# Mutations in a minibinder against an archaeal nucleotidyltransferase domain

A tyrosine on a helix is the landmark of this site, which also takes in several acidic residues and a patch of leucines and prolines. The target is a nucleotidyltransferase domain-containing protein from a Candidatus Jordarchaeia archaeon, and the design is a 92-residue minibinder. All structures and binding outcomes here are computed, and none has been checked by experiment.

Target sequence: MPGLELTSEVLKRLKTFFDKIEDLDFVVVYGSFARGDSTPTSDIDLALKFHTQTNYSKVSKIIMDLAKNLQVVEDRIDLLPLQEDLPIELLFKIVRDGIFITGNHESYKKFRDKTISMYLDFKLFKEKLKLQEKYLKTLIAETSPKPQK

Starting binder sequence: DALFREVRHKVNYLAGLQKYEDAGKAIRDGVARAKEPDKEDLRMRAAVAGYGFAKRKFGKERAEAFLAEAKRVLNLSDEEVEEVRERVRRSE

In silico complex, binder last:
Amino acid sequence: MPGLELTSEVLKRLKTFFDKIEDLDFVVVYGSFARGDSTPTSDIDLALKFHTQTNYSKVSKIIMDLAKNLQVVEDRIDLLPLQEDLPIELLFKIVRDGIFITGNHESYKKFRDKTISMYLDFKLFKEKLKLQEKYLKTLIAETSPKPQK
Amino acid sequence: DALFREVRHKVNYLAGLQKYEDAGKAIRDGVARAKEPDKEDLRMRAAVAGYGFAKRKFGKERAEAFLAEAKRVLNLSDEEVEEVRERVRRSE
Repeated sequence: MPGLELTSEVLKRLKTFFDKIEDLDFVVVYGSFARGDSTPTSDIDLALKFHTQTNYSKVSKIIMDLAKNLQVVEDRIDLLPLQEDLPIELLFKIVRDGIFITGNHESYKKFRDKTISMYLDFKLFKEKLKLQEKYLKTLIAETSPKPQK
Repeated sequence: DALFREVRHKVNYLAGLQKYEDAGKAIRDGVARAKEPDKEDLRMRAAVAGYGFAKRKFGKERAEAFLAEAKRVLNLSDEEVEEVRERVRRSE
């Protein structure tokens, strides 16, 4: 299928596919596909929250089965299992662009709210460190010996 | 090719978790399993796949972090590193 777009038919197809996987808490589509600015060669970015610990074999099988269902090559599917230890910047990108596909919507809302809160804390911490570093560099420059001329 | 698909899925899974050294080791281990005439091609294709995945997901800075670990683990030359970047650029 050339030029796969996120339409109501594709959303319904994704929902039907993922509804058959019992271990999923929720599924979100994100990235360019969700934003509506994808190209015919753009990947389909999916974030999946599992109830239980997952592994690469389980993820690989889902990719293979979904690619067959959507009639795309497997390289077009980027599937990310959600875990708490993922970088906050990545998690924010997912919730910023994300469109809920299926699963427990309340679980997704809790995940999104927590992610936004953590991201704001992370941003404030980074700004504080930049200011401390800038101040230290200024202090070092002002107290460093200079040639007398 | 079934071996490449297996390695690619594992590389993308590990790179998605920010485990770049482990992703490089997954490529190395897959290359060890390949037939001798396929080893160099698998090594390069898997590195390209991992770099492209990291770049699409996380941007260039994180993709370069992956490539630095892949360079070390797979013993990529400077020429091979640039070829990885170029192949991904051509596919964009």

In the starting model, binder helix 1 lies against target Tyr56, Ser60, Asp75 and Pro81, while helix 3 presents basic side chains to target Asp43, Asp45 and Asp78. Each mutant is made from, and compared with, the best design so far.

## 1. Q18D

Binding after Q18D is predicted to be weaker. Binder Gln18, in a loop, rests against target Pro87, whereas the mutant cannot be placed reliably on the target. Aspartate is shorter and charged, and may be a poorer partner for the nonpolar proline ring. The starting design is kept.

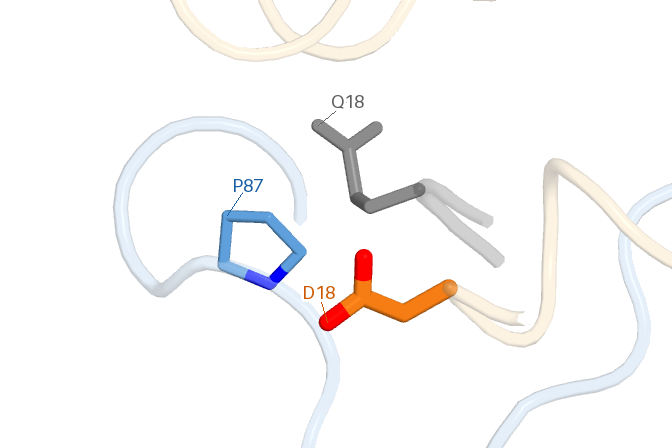
Q18D beside target Pro87, with the old side chain in gray, the new one in orange and the target in blue. Only one of the repeated predictions is pictured each time, with dashes for its possible hydrogen bonds; only those that persist from model to model count as bonds in the text.

## 2. K57Y

The predicted binding outlook for K57Y is strongly negative. Binder Lys57, on helix 3, forms a salt bridge with target Asp45, hydrogen-bonds to Tyr30 and lies against Asp78. With tyrosine, no dependable binding mode emerges. This acidic patch probably suits a flexible cation much better than a bulky neutral ring, and Lys57 stays.

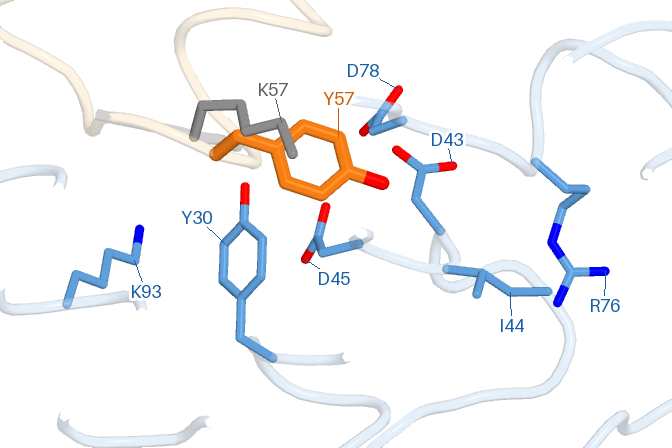
K57Y superimposed on the earlier design's pose, with target residues including Tyr30, Asp43, Asp45 and Asp78.

## 3. H9A and L17A

Bearing H9A and L17A, both on helix 1, the binder is predicted to bind more strongly. Binder His9 touches and hydrogen-bonds to target Ser60, while Ala9 sits against target Tyr56 and Val59 instead. Binder Leu17 grazes target Pro81, Gln83 and Leu86, and Ala17 is in similarly light contact with Asp85, Leu86 and Pro87.

Between these positions, binder Tyr13 leaves target Val59, meets Gln83 and gains a hydrogen bond to Asp85. Smaller side chains may let the helix settle differently, although this mutant does not separate their contributions. Both mutations are carried forward.

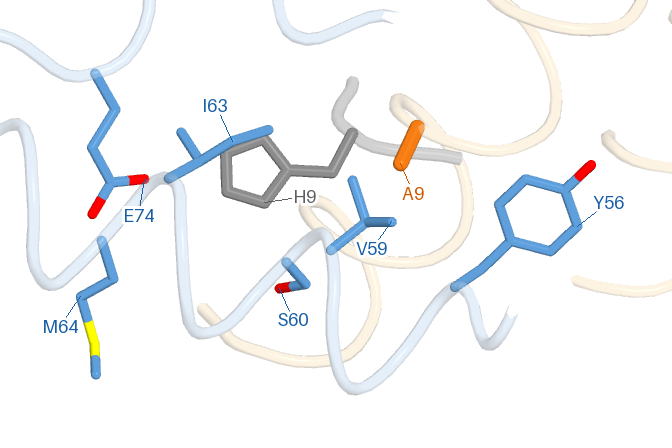
H9A among target Tyr56, Val59, Ser60, Ile63, Met64 and Glu74.

## 4. A65E

For binding to the target, A65E is predicted to be very harmful. Binder Ala65, on helix 4, has no consistent contact with the target, yet the glutamate mutant lacks a well-defined bound position. The contacts do not explain this, though an effect on the binder's own helical packing is possible. Ala65 is retained.

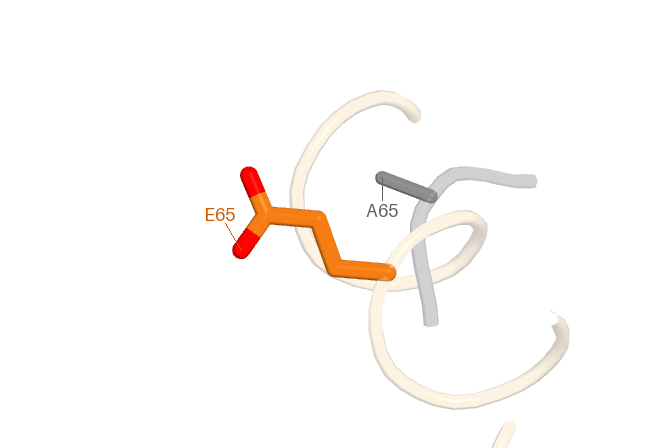
A65E, with no target residue near enough to be drawn.

## 5. R62K

The modelled complex with the binder bearing R62K is likely far looser than with the best design so far. Binder Arg62, on helix 4, forms a salt bridge with target Glu89 in the starting design but by now only brushes it. Lysine preserves the charge, yet the mutant's placement becomes uncertain. So light a contact does not account for so large a loss. Arg62 stays.

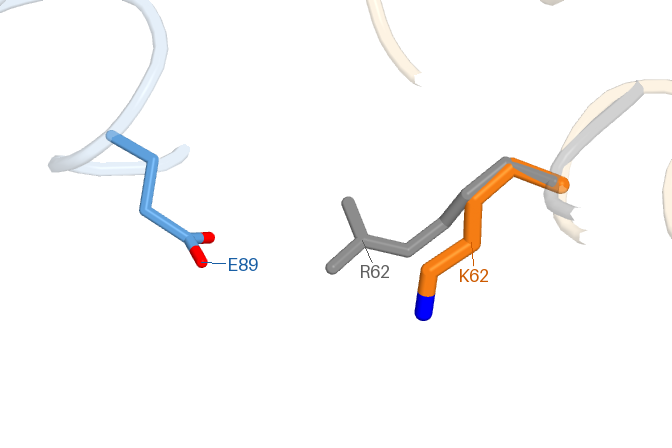
R62K overlaid on the earlier design's pose, near target Glu89.

## 6. L14Q

According to the prediction, L14Q makes the binder better at holding the target. Neither leucine nor glutamine at this helix 1 position keeps in contact with the target, so the effect appears indirect.

Near the start of the helix, the backbone of binder Ala2 gains a hydrogen bond to target Ser60, and binder Arg5 bonds to that serine's backbone and leans on target Ile63. In exchange, binder Arg8 loses its salt bridges to target Glu74 and Asp75, and binder Ala9 parts from target Val59. A small adjustment of the helix could underlie this trade. L14Q is carried forward.

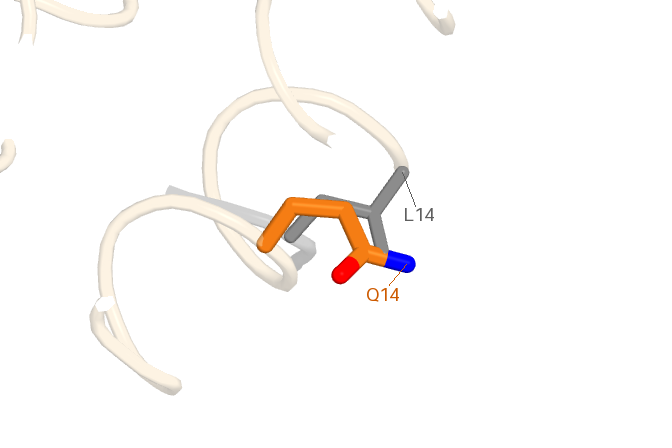
L14Q, with no target residue within drawing distance.

## 7. A9Q and R62K

Binding after A9Q and R62K is expected to be weaker. Binder Ala9 touches only target Tyr56, whereas Gln9 hydrogen-bonds to Tyr56, Ser60 and Glu74 and lies against Tyr56 and Ile63. Binder Lys62 loses the arginine's faint contact with target Glu89.

The binder also shifts. Its Arg8 regains a salt bridge to target Asp75 and its Tyr13 meets target Asn55 and Tyr56, but its Ala2 and Arg5 lose their hydrogen bonds to target Ser60. R62K is a plausible cause, given mutant 5, but A9Q is not tested alone. Neither is kept.

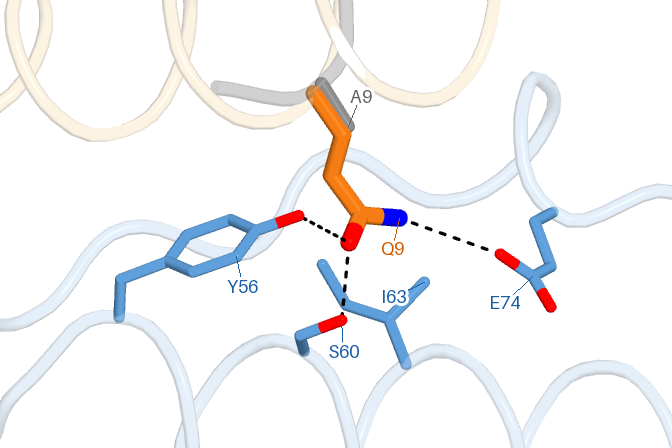
A9Q with target Tyr56, Ser60, Ile63 and Glu74, the old binder superimposed on the new pose.

## 8. A17L

For A17L, the computed binding outlook is strongly negative. Binder Ala17 skims the target loop at Asp85, Leu86 and Pro87, and restoring leucine leaves no convincing complex. The starting design accommodates leucine, so the helix may now sit in a way that leaves less room for it. This suggests that L17A contributes to the gain in mutant 3. Ala17 is retained.

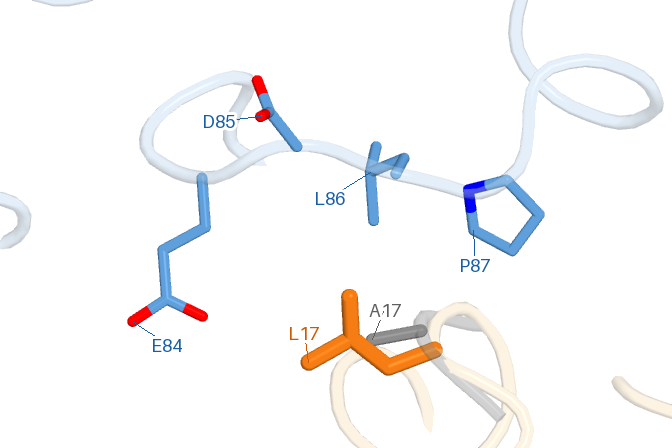
A17L beside target Glu84, Asp85, Leu86 and Pro87.

## 9. Y13F

Bearing Y13F, the binder is predicted to bind far less strongly. Binder Tyr13, on helix 1, nestles against target Pro81, Gln83, Asp85 and Leu86 and hydrogen-bonds to Asp85. Phenylalanine lacks only the hydroxyl, yet the mutant has no reliable docked arrangement. The polar tip therefore seems important for locating the ring on this partly polar surface. Tyr13 stays.

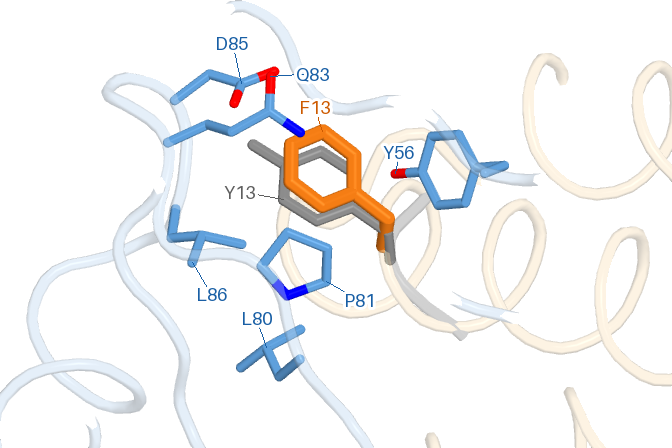
Y13F laid over the earlier design's pose, with target Tyr56, Leu80, Pro81, Gln83, Asp85 and Leu86.

## 10. E6D

For modelled binding, E6D is highly detrimental. Binder Glu6, on helix 1, lies against target Tyr56, and with aspartate the binder's position is poorly determined. The charge is unchanged but the side chain is a methylene shorter, so it may no longer reach along the aromatic ring. Glu6 is kept.

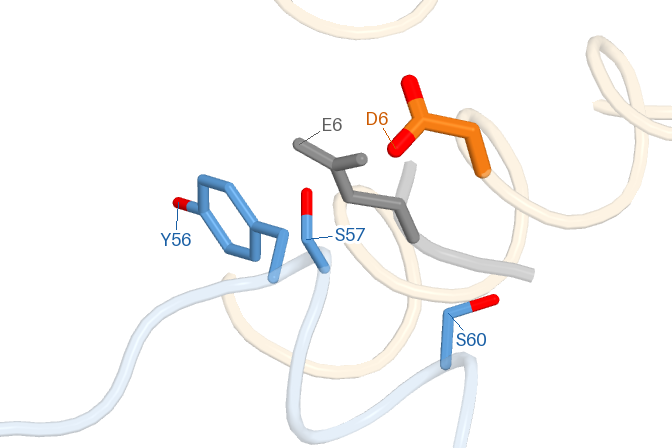
E6D near target Tyr56, Ser57 and Ser60.

## 11. G16H

The predicted complex with the binder bearing G16H is likely far tighter than with the best design so far. Binder Gly16, on helix 1, scarcely reaches target Leu86, Pro87 and Leu90. His16 fits against target Asp78, Leu80 and Leu90 and hydrogen-bonds to Asp78. The imidazole appears to fill vacant space, offering a ring to the leucines and a polar nitrogen to the carboxylate.

Binder Arg8 also recovers its salt bridges to target Glu74 and Asp75, and binder Tyr13 gains contact with target Tyr56, while binder Ala2 and Arg5 give up their hydrogen bonds to target Ser60. G16H is carried forward.

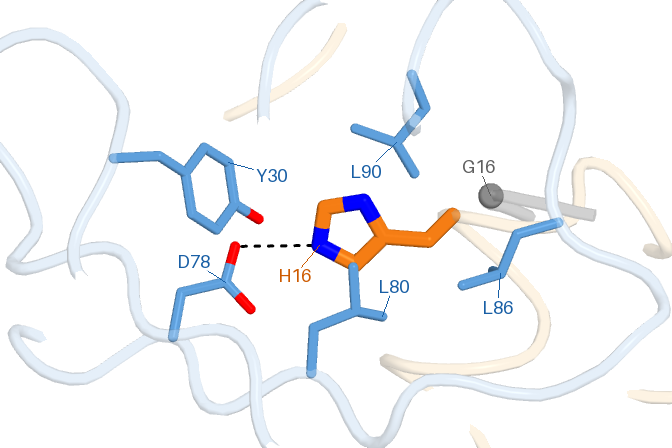
G16H among target Tyr30, Asp78, Leu80, Leu86 and Leu90.

## 12. E6Q

According to the prediction, E6Q leaves the binder about as good at holding the target. Binder Glu6 now rests on target Tyr56 and Ser57, and Gln6 does the same. Taken with E6D, this suggests that length matters more than charge here. The best design so far keeps Glu6.

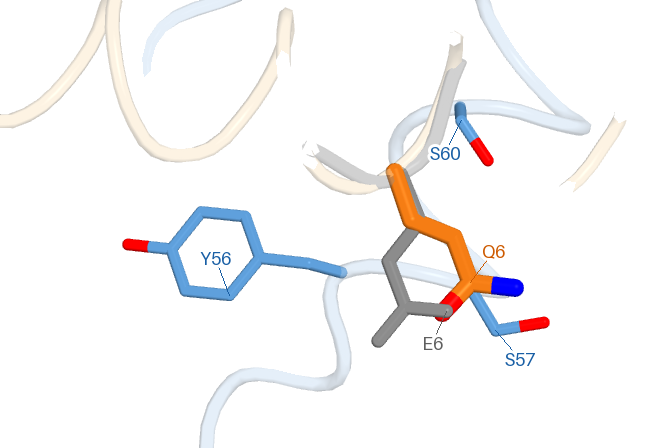
E6Q near target Tyr56, Ser57 and Ser60.

## 13. K10N and Y13E

Binding after K10N and Y13E is computed to be weaker. On helix 1, binder Asn10 preserves the lysine's contact with target Tyr56. Binder Glu13 still touches target Tyr56 and Pro81 and forms hydrogen bonds to Tyr56 and Gln83, but it loses the tyrosine's bond to Asp85 and much of its packing, including that with Leu80 and Leu86.

Binder Ala9 gains contact with target Val59, and binder Gln14 hydrogen-bonds to target Tyr56. These additions may not make up for the missing ring, although the mutations' effects cannot be separated. Neither is adopted.

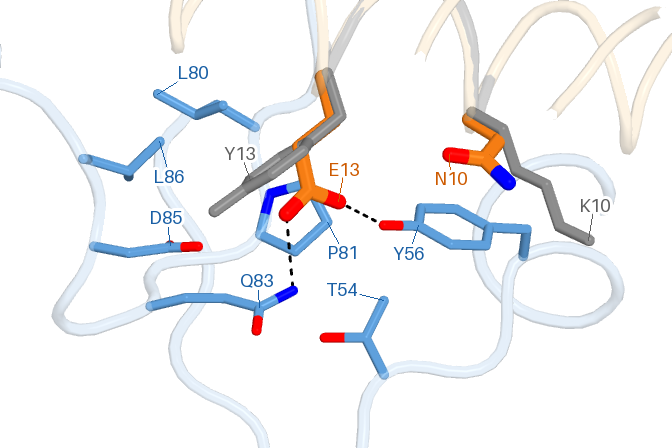
Y13E and K10N, with target residues including Tyr56, Leu80, Pro81, Gln83, Asp85 and Leu86.

## 14. K10F

The predicted binding outlook for K10F is sharply negative. Binder Lys10 lies against target Tyr56, and although phenylalanine could in principle stack there, the mutant yields no trustworthy complex. The position may need a polar or less bulky side chain, which would fit asparagine preserving the contact. Lys10 stays.

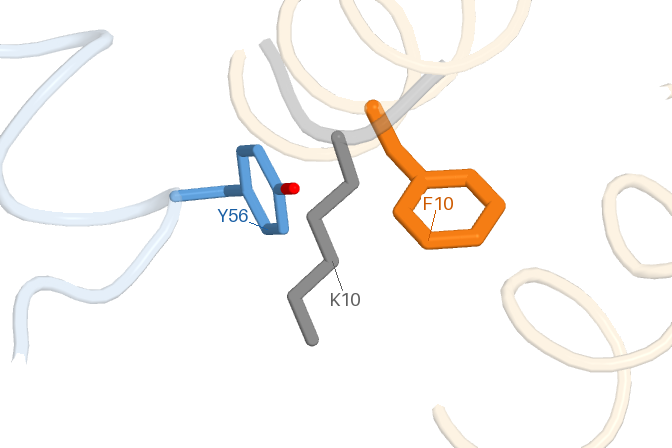
K10F beside target Tyr56.

## 15. K10R

Bearing K10R, the binder is expected to bind with roughly unchanged strength. Binder Arg10 meets target Tyr56 as lysine does. Both are long, flexible and positively charged, which probably makes them interchangeable here. Lys10 is retained.

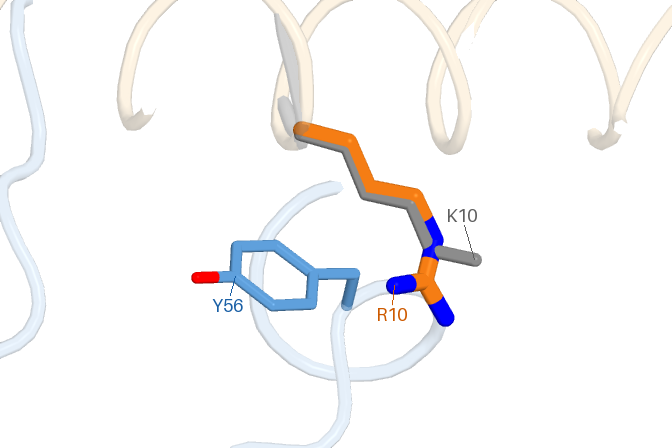
K10R beside target Tyr56.

## 16. R8W

For binding to the target, R8W is predicted to be harmful. Binder Arg8, on helix 1, forms salt bridges with target Glu74 and Asp75, while Trp8 finds no lasting contact. Lost charge pairing is the likely cause, although mutant 6 suggests that other contacts can compensate for these bridges. Arg8 is kept.

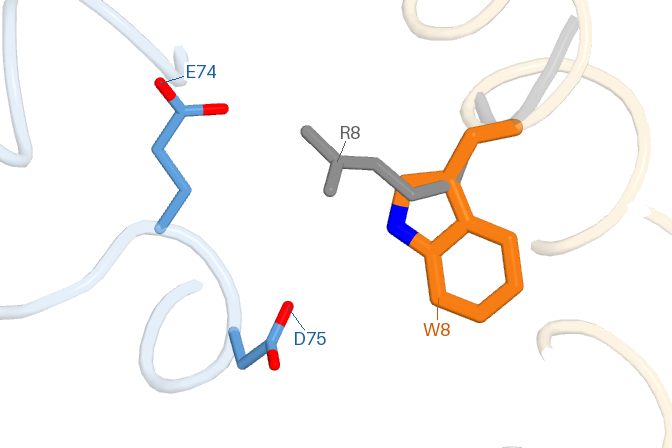
R8W near target Glu74 and Asp75.

## 17. H16R and R56E

The modelled complex with the binder bearing H16R and R56E is likely far looser than with the best design so far. Binder Arg16 forms salt bridges with target Asp45 and Asp78 but lacks the histidine's packing against Leu80 and Leu90. On helix 3, binder Arg56 pairs with target Asp43, whereas Glu56 puts a negative charge next to it. Lost packing and repulsion may both contribute, and neither mutation is isolated. Both are discarded.

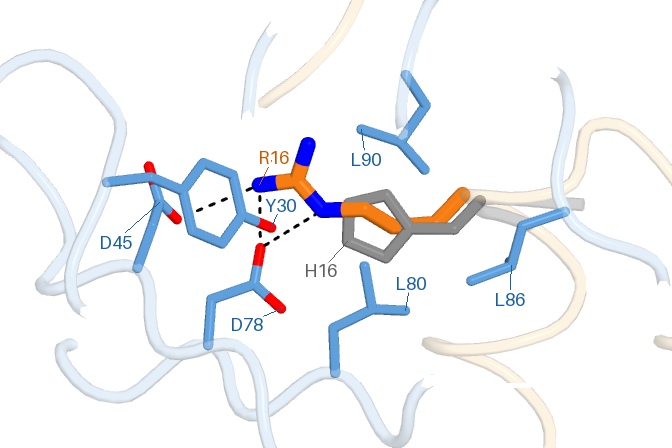
H16R among target Tyr30, Asp45, Asp78, Leu80, Leu86 and Leu90.

## Final design

The best design overall is mutant 11, which carries H9A, L14Q, G16H and L17A. It is predicted to bind far better than the starting design, and its interface is modelled with confidence.

Final binder sequence: DALFREVRAKVNYQAHAQKYEDAGKAIRDGVARAKEPDKEDLRMRAAVAGYGFAKRKFGKERAEAFLAEAKRVLNLSDEEVEEVRERVRRSE

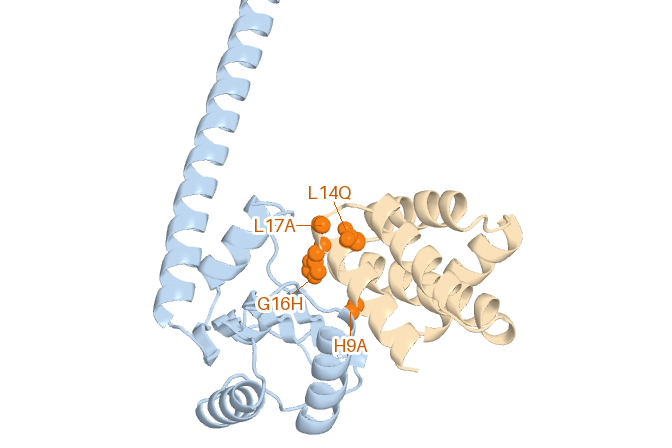
The whole final complex, with the target in pale blue, the binder in pale orange and the side chains that differ from the start as orange spheres.

## What the predictions favor

The predictions favor hydrogen-bonding rings on binder helix 1. Binder Tyr13 spans target Tyr56 and the surface from Leu80 to Leu86 while bonding to Asp85, and binder His16 covers target Leu80 and Leu90 while bonding to Asp78. Beside target Tyr56, long polar side chains are preferred: glutamate or glutamine at binder position 6, and lysine or arginine at 10. Alanine is favored at 17, in company with alanine at 9, and glutamine at 14 seems to help indirectly.

The target's acidic residues are best met with positive charge. In the final model, binder Arg5 pairs with target Glu74, binder Arg8 with target Glu74 and Asp75, and binder Lys19 with target Asp85. On helix 3, binder Arg56 and Lys57 engage the target cluster of Asp43, Asp45 and Asp78, with binder Phe53 resting against Asp78.

On the binder, the predictions argue against aromatic replacements at 8, 10 or 57, aspartate at 6 or 18, a return to leucine at 17, removal of the Tyr13 hydroxyl and, less certainly, an acid at 56. They also favor keeping Arg62 and Ala65, where the mutations tried are costly despite little or no contact with the target.